The target is the minor capsid protein, or possibly one domain of it: MKPIPKKLLIHTIMLYEKTSIDKWGSEKLDDGQVLTKVRIEPSNQIVRDKNNSEIQLAATLFYDCRNSQPIGINFKVDQIIDFNGQKHQIKTIEPLYDNLKLHHYEIGMVRYGKN

The starting binder is a nanobody (VHH), numbered sequentially along its chain: QVQLVESGGALVQPGGSLRLSCAASGRVSEIDVVRWYRQAPGKEREWVAYILMDSPFKLYEDSVKGRFTISRDDARNTVYLQMNSLKPEDTAVYYCAAESLKTVKRPGYWGQGTQVTVSS

All structures and binding outcomes here are computed predictions, with no measurements behind them.

The first candidate carries Thr103→Ile in the binder's CDR3, where threonine only grazes target Pro70 and Ile71. Predicted binding is about the same, so the starting design remains the running best. Isoleucine does pack against Ile71, but this contact seems to add little.

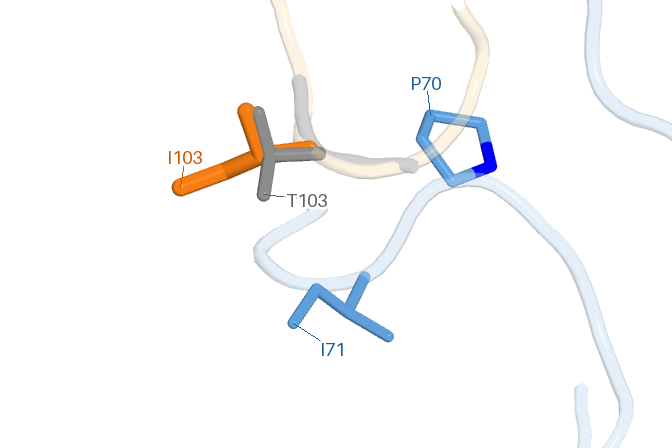
Thr103→Ile beside target Pro70 and Ile71, with the old side chain gray, the new one orange and target residues blue. Here and below, any dashes link polar atoms that lie close in one sampled model; the description keeps to bonds found in a majority of the models.

Val28→Thr alters a CDR1 residue that has no consistent contact with the target. Affinity is expected to stay level, and the substitution is dropped. Threonine finds no steady partner either, which probably explains why its hydroxyl makes no difference.

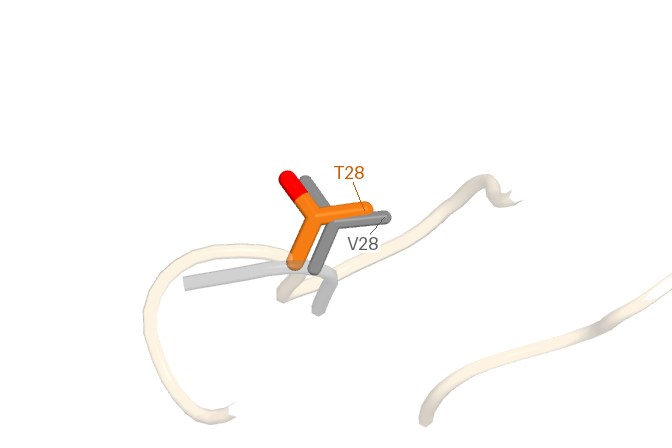
Val28→Thr, with no target residue near enough to draw.

Leu101→Gln replaces a CDR3 leucine that rests against target Val34, Thr36 and Pro70. This is predicted to weaken binding, and leucine stays. No reliable bound arrangement emerges, so the new contacts are unknown, but a polar amide plausibly suits this largely nonpolar patch poorly.

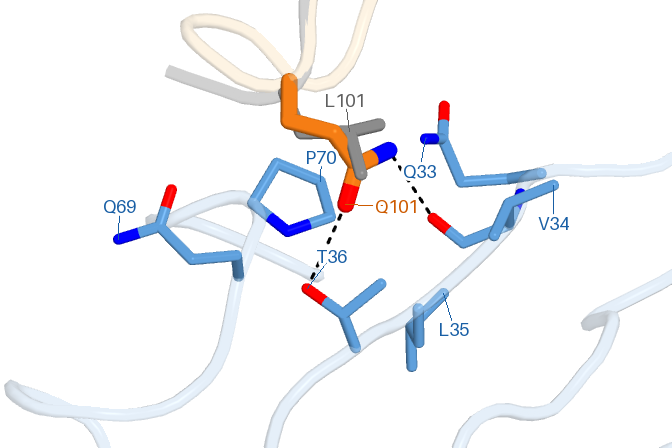
Leu101→Gln with target residues including Val34, Thr36 and Pro70.

Val104→Ala shortens a CDR3 side chain lying on the target loop at Pro70, Gly72 and Ile73. The substitution is computed to be neutral and is not kept. Alanine still touches Ile73, and its backbone hydrogen-bonds to that of target Ile71. Elsewhere, binder Tyr37 and Trp110 gain contacts with target Asp31, and binder Glu44 meets target Lys28. These gains may balance the lost packing.

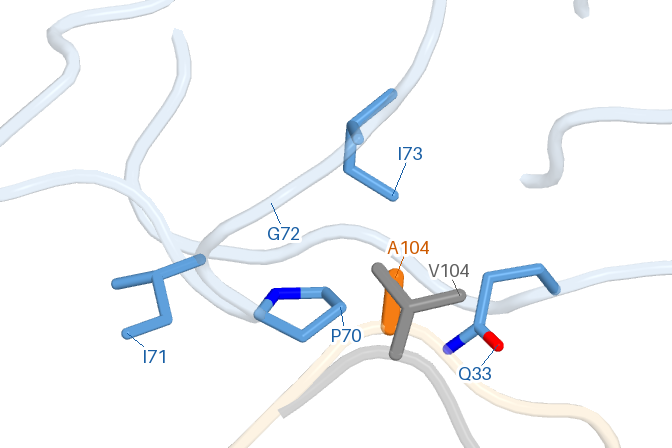
Val104→Ala beside target Gln33 and the Pro70 to Ile73 loop.

In Lys102→Leu, the original CDR3 lysine makes only glancing contact with target Pro70 and Ile71. The candidate is expected to be a far weaker binder and is discarded. It cannot be placed on the target with confidence, and lysine's sparse contacts do not explain so large a loss.

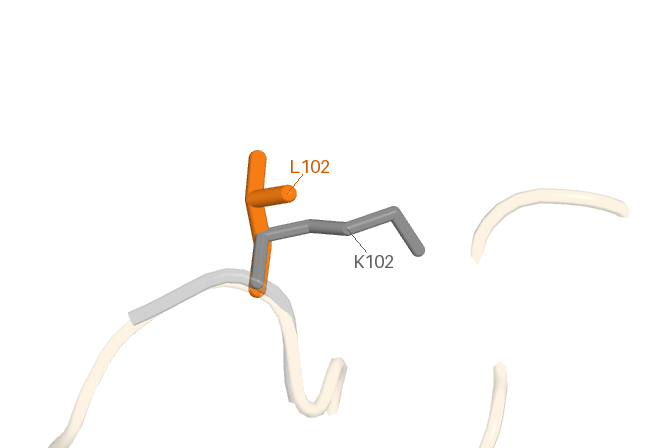
Lys102→Leu, with no target residue within drawing range.

Phe57→Trp enlarges a CDR2 ring that sits against target Thr12. It is predicted to boost binding and becomes the running best. Tryptophan spans target Thr12, Met14 and Val34, suggesting that its broader ring covers more of the strand surface. Its neighbours adjust too: binder Tyr37 and Tyr50 gain hydrogen bonds to target Asp31, Tyr50 leaves Val34, and binder Leu59 replaces Arg35 and Trp47 against Met14.

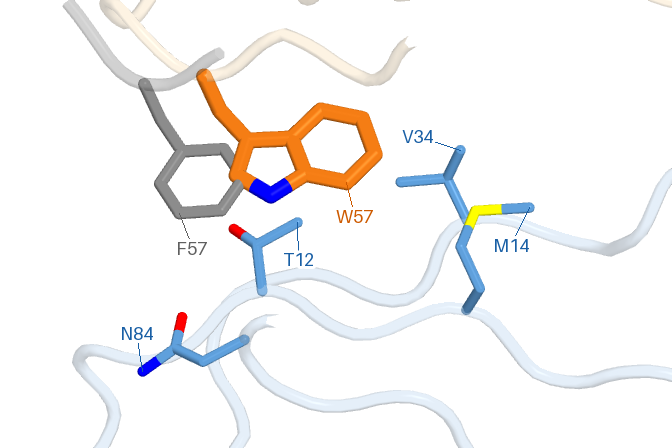
Phe57→Trp with target Thr12, Met14, Val34 and Asn84.

With Trp57 in place, Glu99→Gln/Thr103→Ile changes two CDR3 residues, the first brushing target Gln33 and the second target Pro70 and Ile71. Expected affinity holds steady, and neither substitution is retained. Gln99 hydrogen-bonds to Gln33 and Ile103 stays marginal, while binder Leu101 loses contact with target Val34, so gains and losses may cancel.

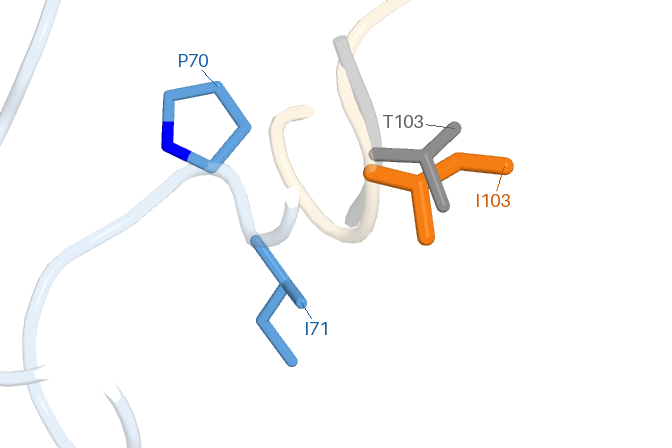
The Thr103→Ile half of the pair, near target Pro70 and Ile71.

Thr103→Ile is next made alone on the Trp57 design, where threonine again skims target Pro70 and Ile71. Here it is computed to be unfavorable and is left out. Isoleucine packs against Ile71 as it did in the first candidate, so the contacts do not explain the different result. Comparison with the preceding pair suggests that Gln99 offsets a cost of Ile103 in this background.

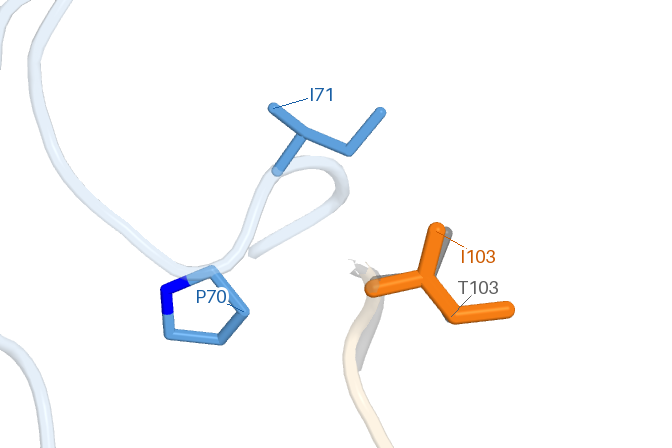
Thr103→Ile with target Pro70 and Ile71.

Val104→Ala is also applied to the Trp57 design, whose valine touches target Pro70 and Ile73. Predicted binding is essentially unchanged, leaving the running best as it is. Alanine forms the backbone hydrogen bond with target Ile71 and lies against Gly72 and Ile73, apparently an even trade.

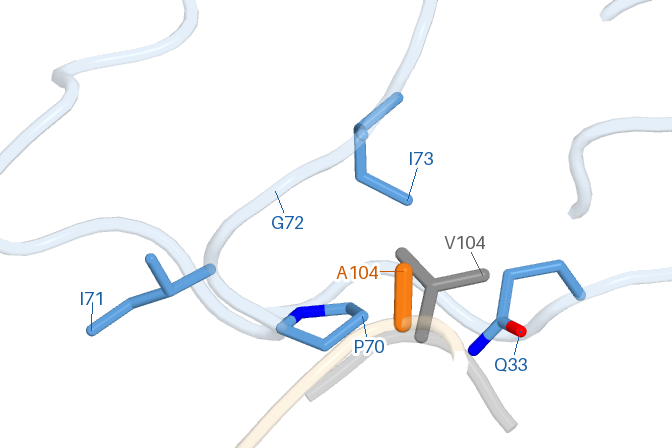
Val104→Ala with target Gln33, Pro70, Ile71, Gly72 and Ile73.

Leu52→Ile/Leu101→Ala alters a CDR2 leucine resting on target Thr36 and a CDR3 leucine resting on target Val34. The pair is expected to reduce affinity, so both leucines remain. The binder shifts: Ile52 meets target Thr12, and Ala101 meets target Val34, Thr36 and Gln69. Binder Trp57 gives up target Thr12 and Met14 for Asn84, and binder Tyr50 trades its hydrogen bond to target Asp31 for one to Tyr16. The leucines may help seat the binder, though neither substitution can be blamed alone.

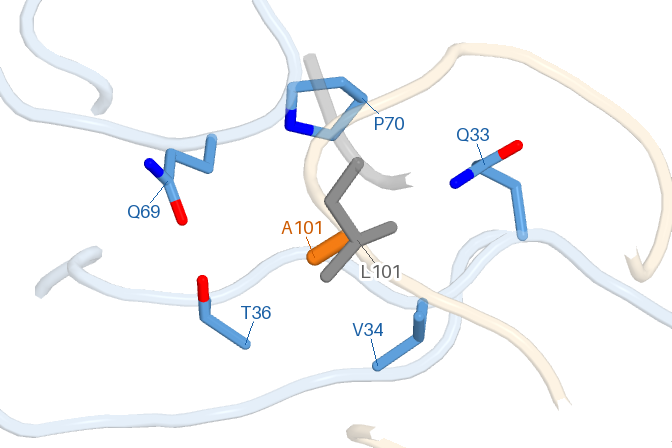
Leu101→Ala among target Gln33, Val34, Thr36, Gln69 and Pro70.

Ser55→Gly removes a CDR2 side chain with no lasting target contact. The substitution is predicted to strengthen binding and joins Trp57 in the running best. Glycine makes no steady contact either, so the contacts offer no explanation. Its greater backbone freedom might help the loop between binder Leu52 and Trp57 settle.

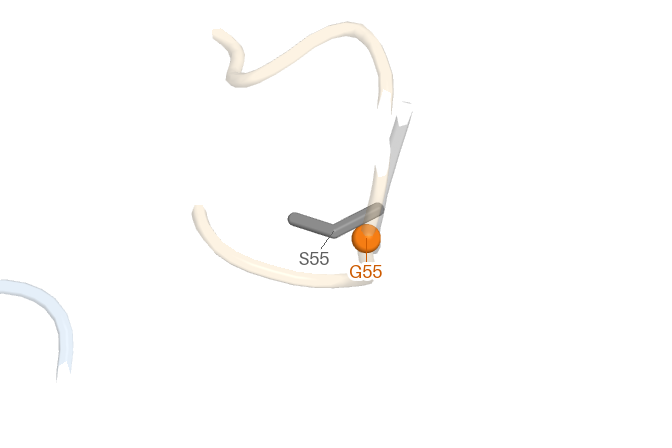
Ser55→Gly, with no target residue close enough to show.

Lys102→Gly changes a binder residue whose backbone now hydrogen-bonds to that of target Ile71. It is predicted to diminish binding sharply, and lysine is kept. As with leucine, no trustworthy complex results. Both replacements could in principle make the backbone bond, so lysine's charge or its influence on loop shape may be what matters.

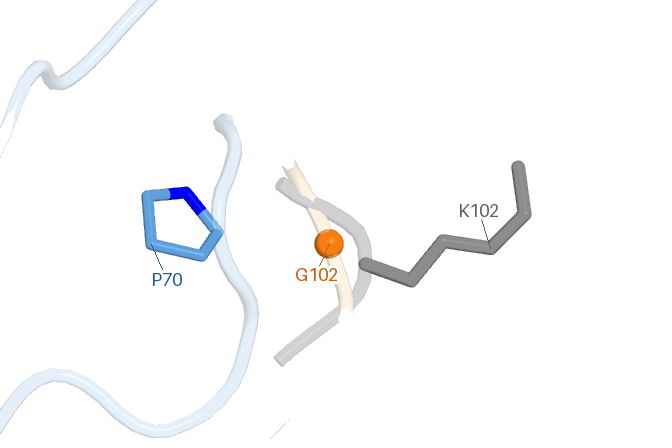
Lys102→Gly next to target Pro70.

Glu99→Arg reverses the charge of a binder residue in faint contact with target Gln33. This is computed to be strongly unfavorable and is not adopted. The bound arrangement is too uncertain to read. Since glutamine is tolerated here alongside Ile103, arginine's bulk or positive charge is a likelier cause than loss of the acid.

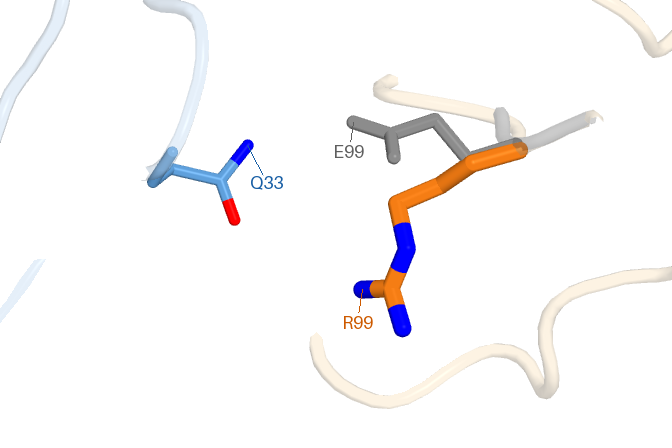
Glu99→Arg near target Gln33, with the variant laid onto the earlier design's pose.

Trp57→Phe/Val104→Ala shrinks two binder side chains, one covering target Thr12, Met14 and Val34, the other target Pro70, Gly72 and Ile73. A weaker binder is expected, and the running best stands. Phe57 reaches only Thr12, while Ala104 touches Ile73 and bonds to the backbone of target Ile71. The salt bridge to target Asp31 passes from binder Arg35 to Arg45. Because Ala104 alone is neutral in earlier backgrounds, the smaller ring is the probable cause.

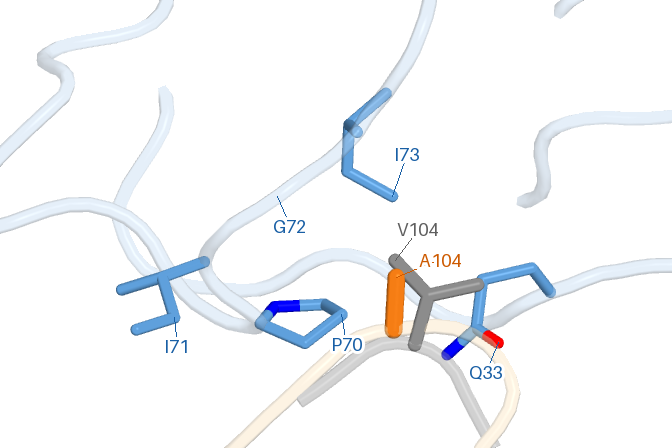
The Val104→Ala half of the pair, beside target Gln33 and Pro70 to Ile73.

Tyr50→Leu/Val104→Ala combines the same trimming of the valine on target Pro70, Gly72 and Ile73 with a change in CDR2, where tyrosine touches target Met14 and hydrogen-bonds to the backbone of Asp31. Together they are expected to enhance affinity, and both enter the running best. Leu50 packs against target Met14 and Val34, and Ala104 again bonds to target Ile71 and touches Ile73. Binder Arg35 loses its salt bridge to Asp31, binder Tyr37 loses its hydrogen bond there, and Trp57 leaves Met14. Leucine's nonpolar fit may outweigh these losses, although it is never tested without Ala104.

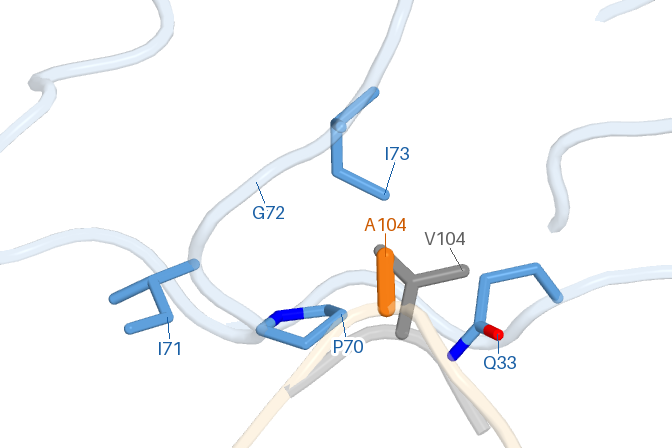
Val104→Ala, from this pair, with target Gln33 and the Pro70 to Ile73 loop.

Arg35→Thr replaces the CDR1 arginine that hydrogen-bonds to the backbone of target Asp31 and Gly32. It is predicted to weaken binding greatly and is rejected. The binder adopts a different pose, with Thr35 just brushing target Arg39. Threonine is probably too short to reach the loop that arginine holds.

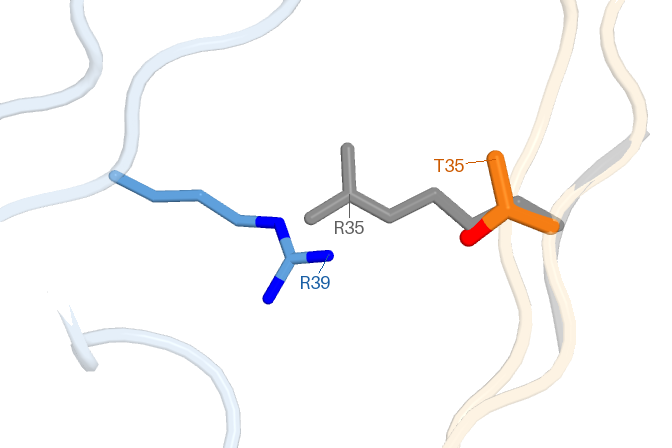
Arg35→Thr near target Arg39, with the old binder laid onto the new pose.

The best design overall carries Tyr50→Leu/Ser55→Gly/Phe57→Trp/Val104→Ala: QVQLVESGGALVQPGGSLRLSCAASGRVSEIDVVRWYRQAPGKEREWVALILMDGPWKLYEDSVKGRFTISRDDARNTVYLQMNSLKPEDTAVYYCAAESLKTAKRPGYWGQGTQVTVSS

It is expected to be a far stronger binder than the starting design, and its interface is modelled with moderate confidence.

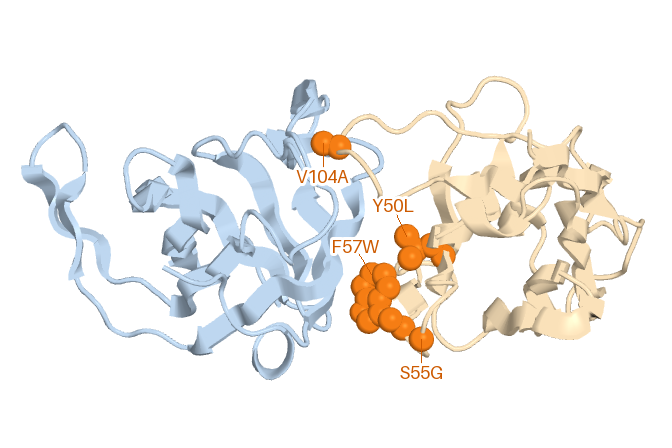
The whole final complex, with the target pale blue, the binder pale orange and side chains that differ from the start as orange spheres.

The predictions favor a binder that covers the target's strand residues Thr12, Met14, Val34 and Thr36 with nonpolar side chains. That means a large aromatic ring at binder position 57 and leucines at 50, 52 and 101, supported by Val33 and Leu59. They also favor hydrogen bonds to the target's loops: the long binder Arg35 reaches the backbone of Asp31 and Gly32, and binder Arg106 engages Gly32 and neighbouring Gln33. A small residue at binder position 104 lies against target Ile73, with alanine allowing a backbone bond to Ile71 but giving no predicted gain alone. Glycine is preferred over serine at binder position 55, despite making no steady contact.

On the binder, the predictions argue against threonine at 35, a polar amide at 101, arginine at 99, and leucine or glycine in place of Lys102. They also disfavor Ile52 combined with Ala101, and show no benefit from isoleucine at 103.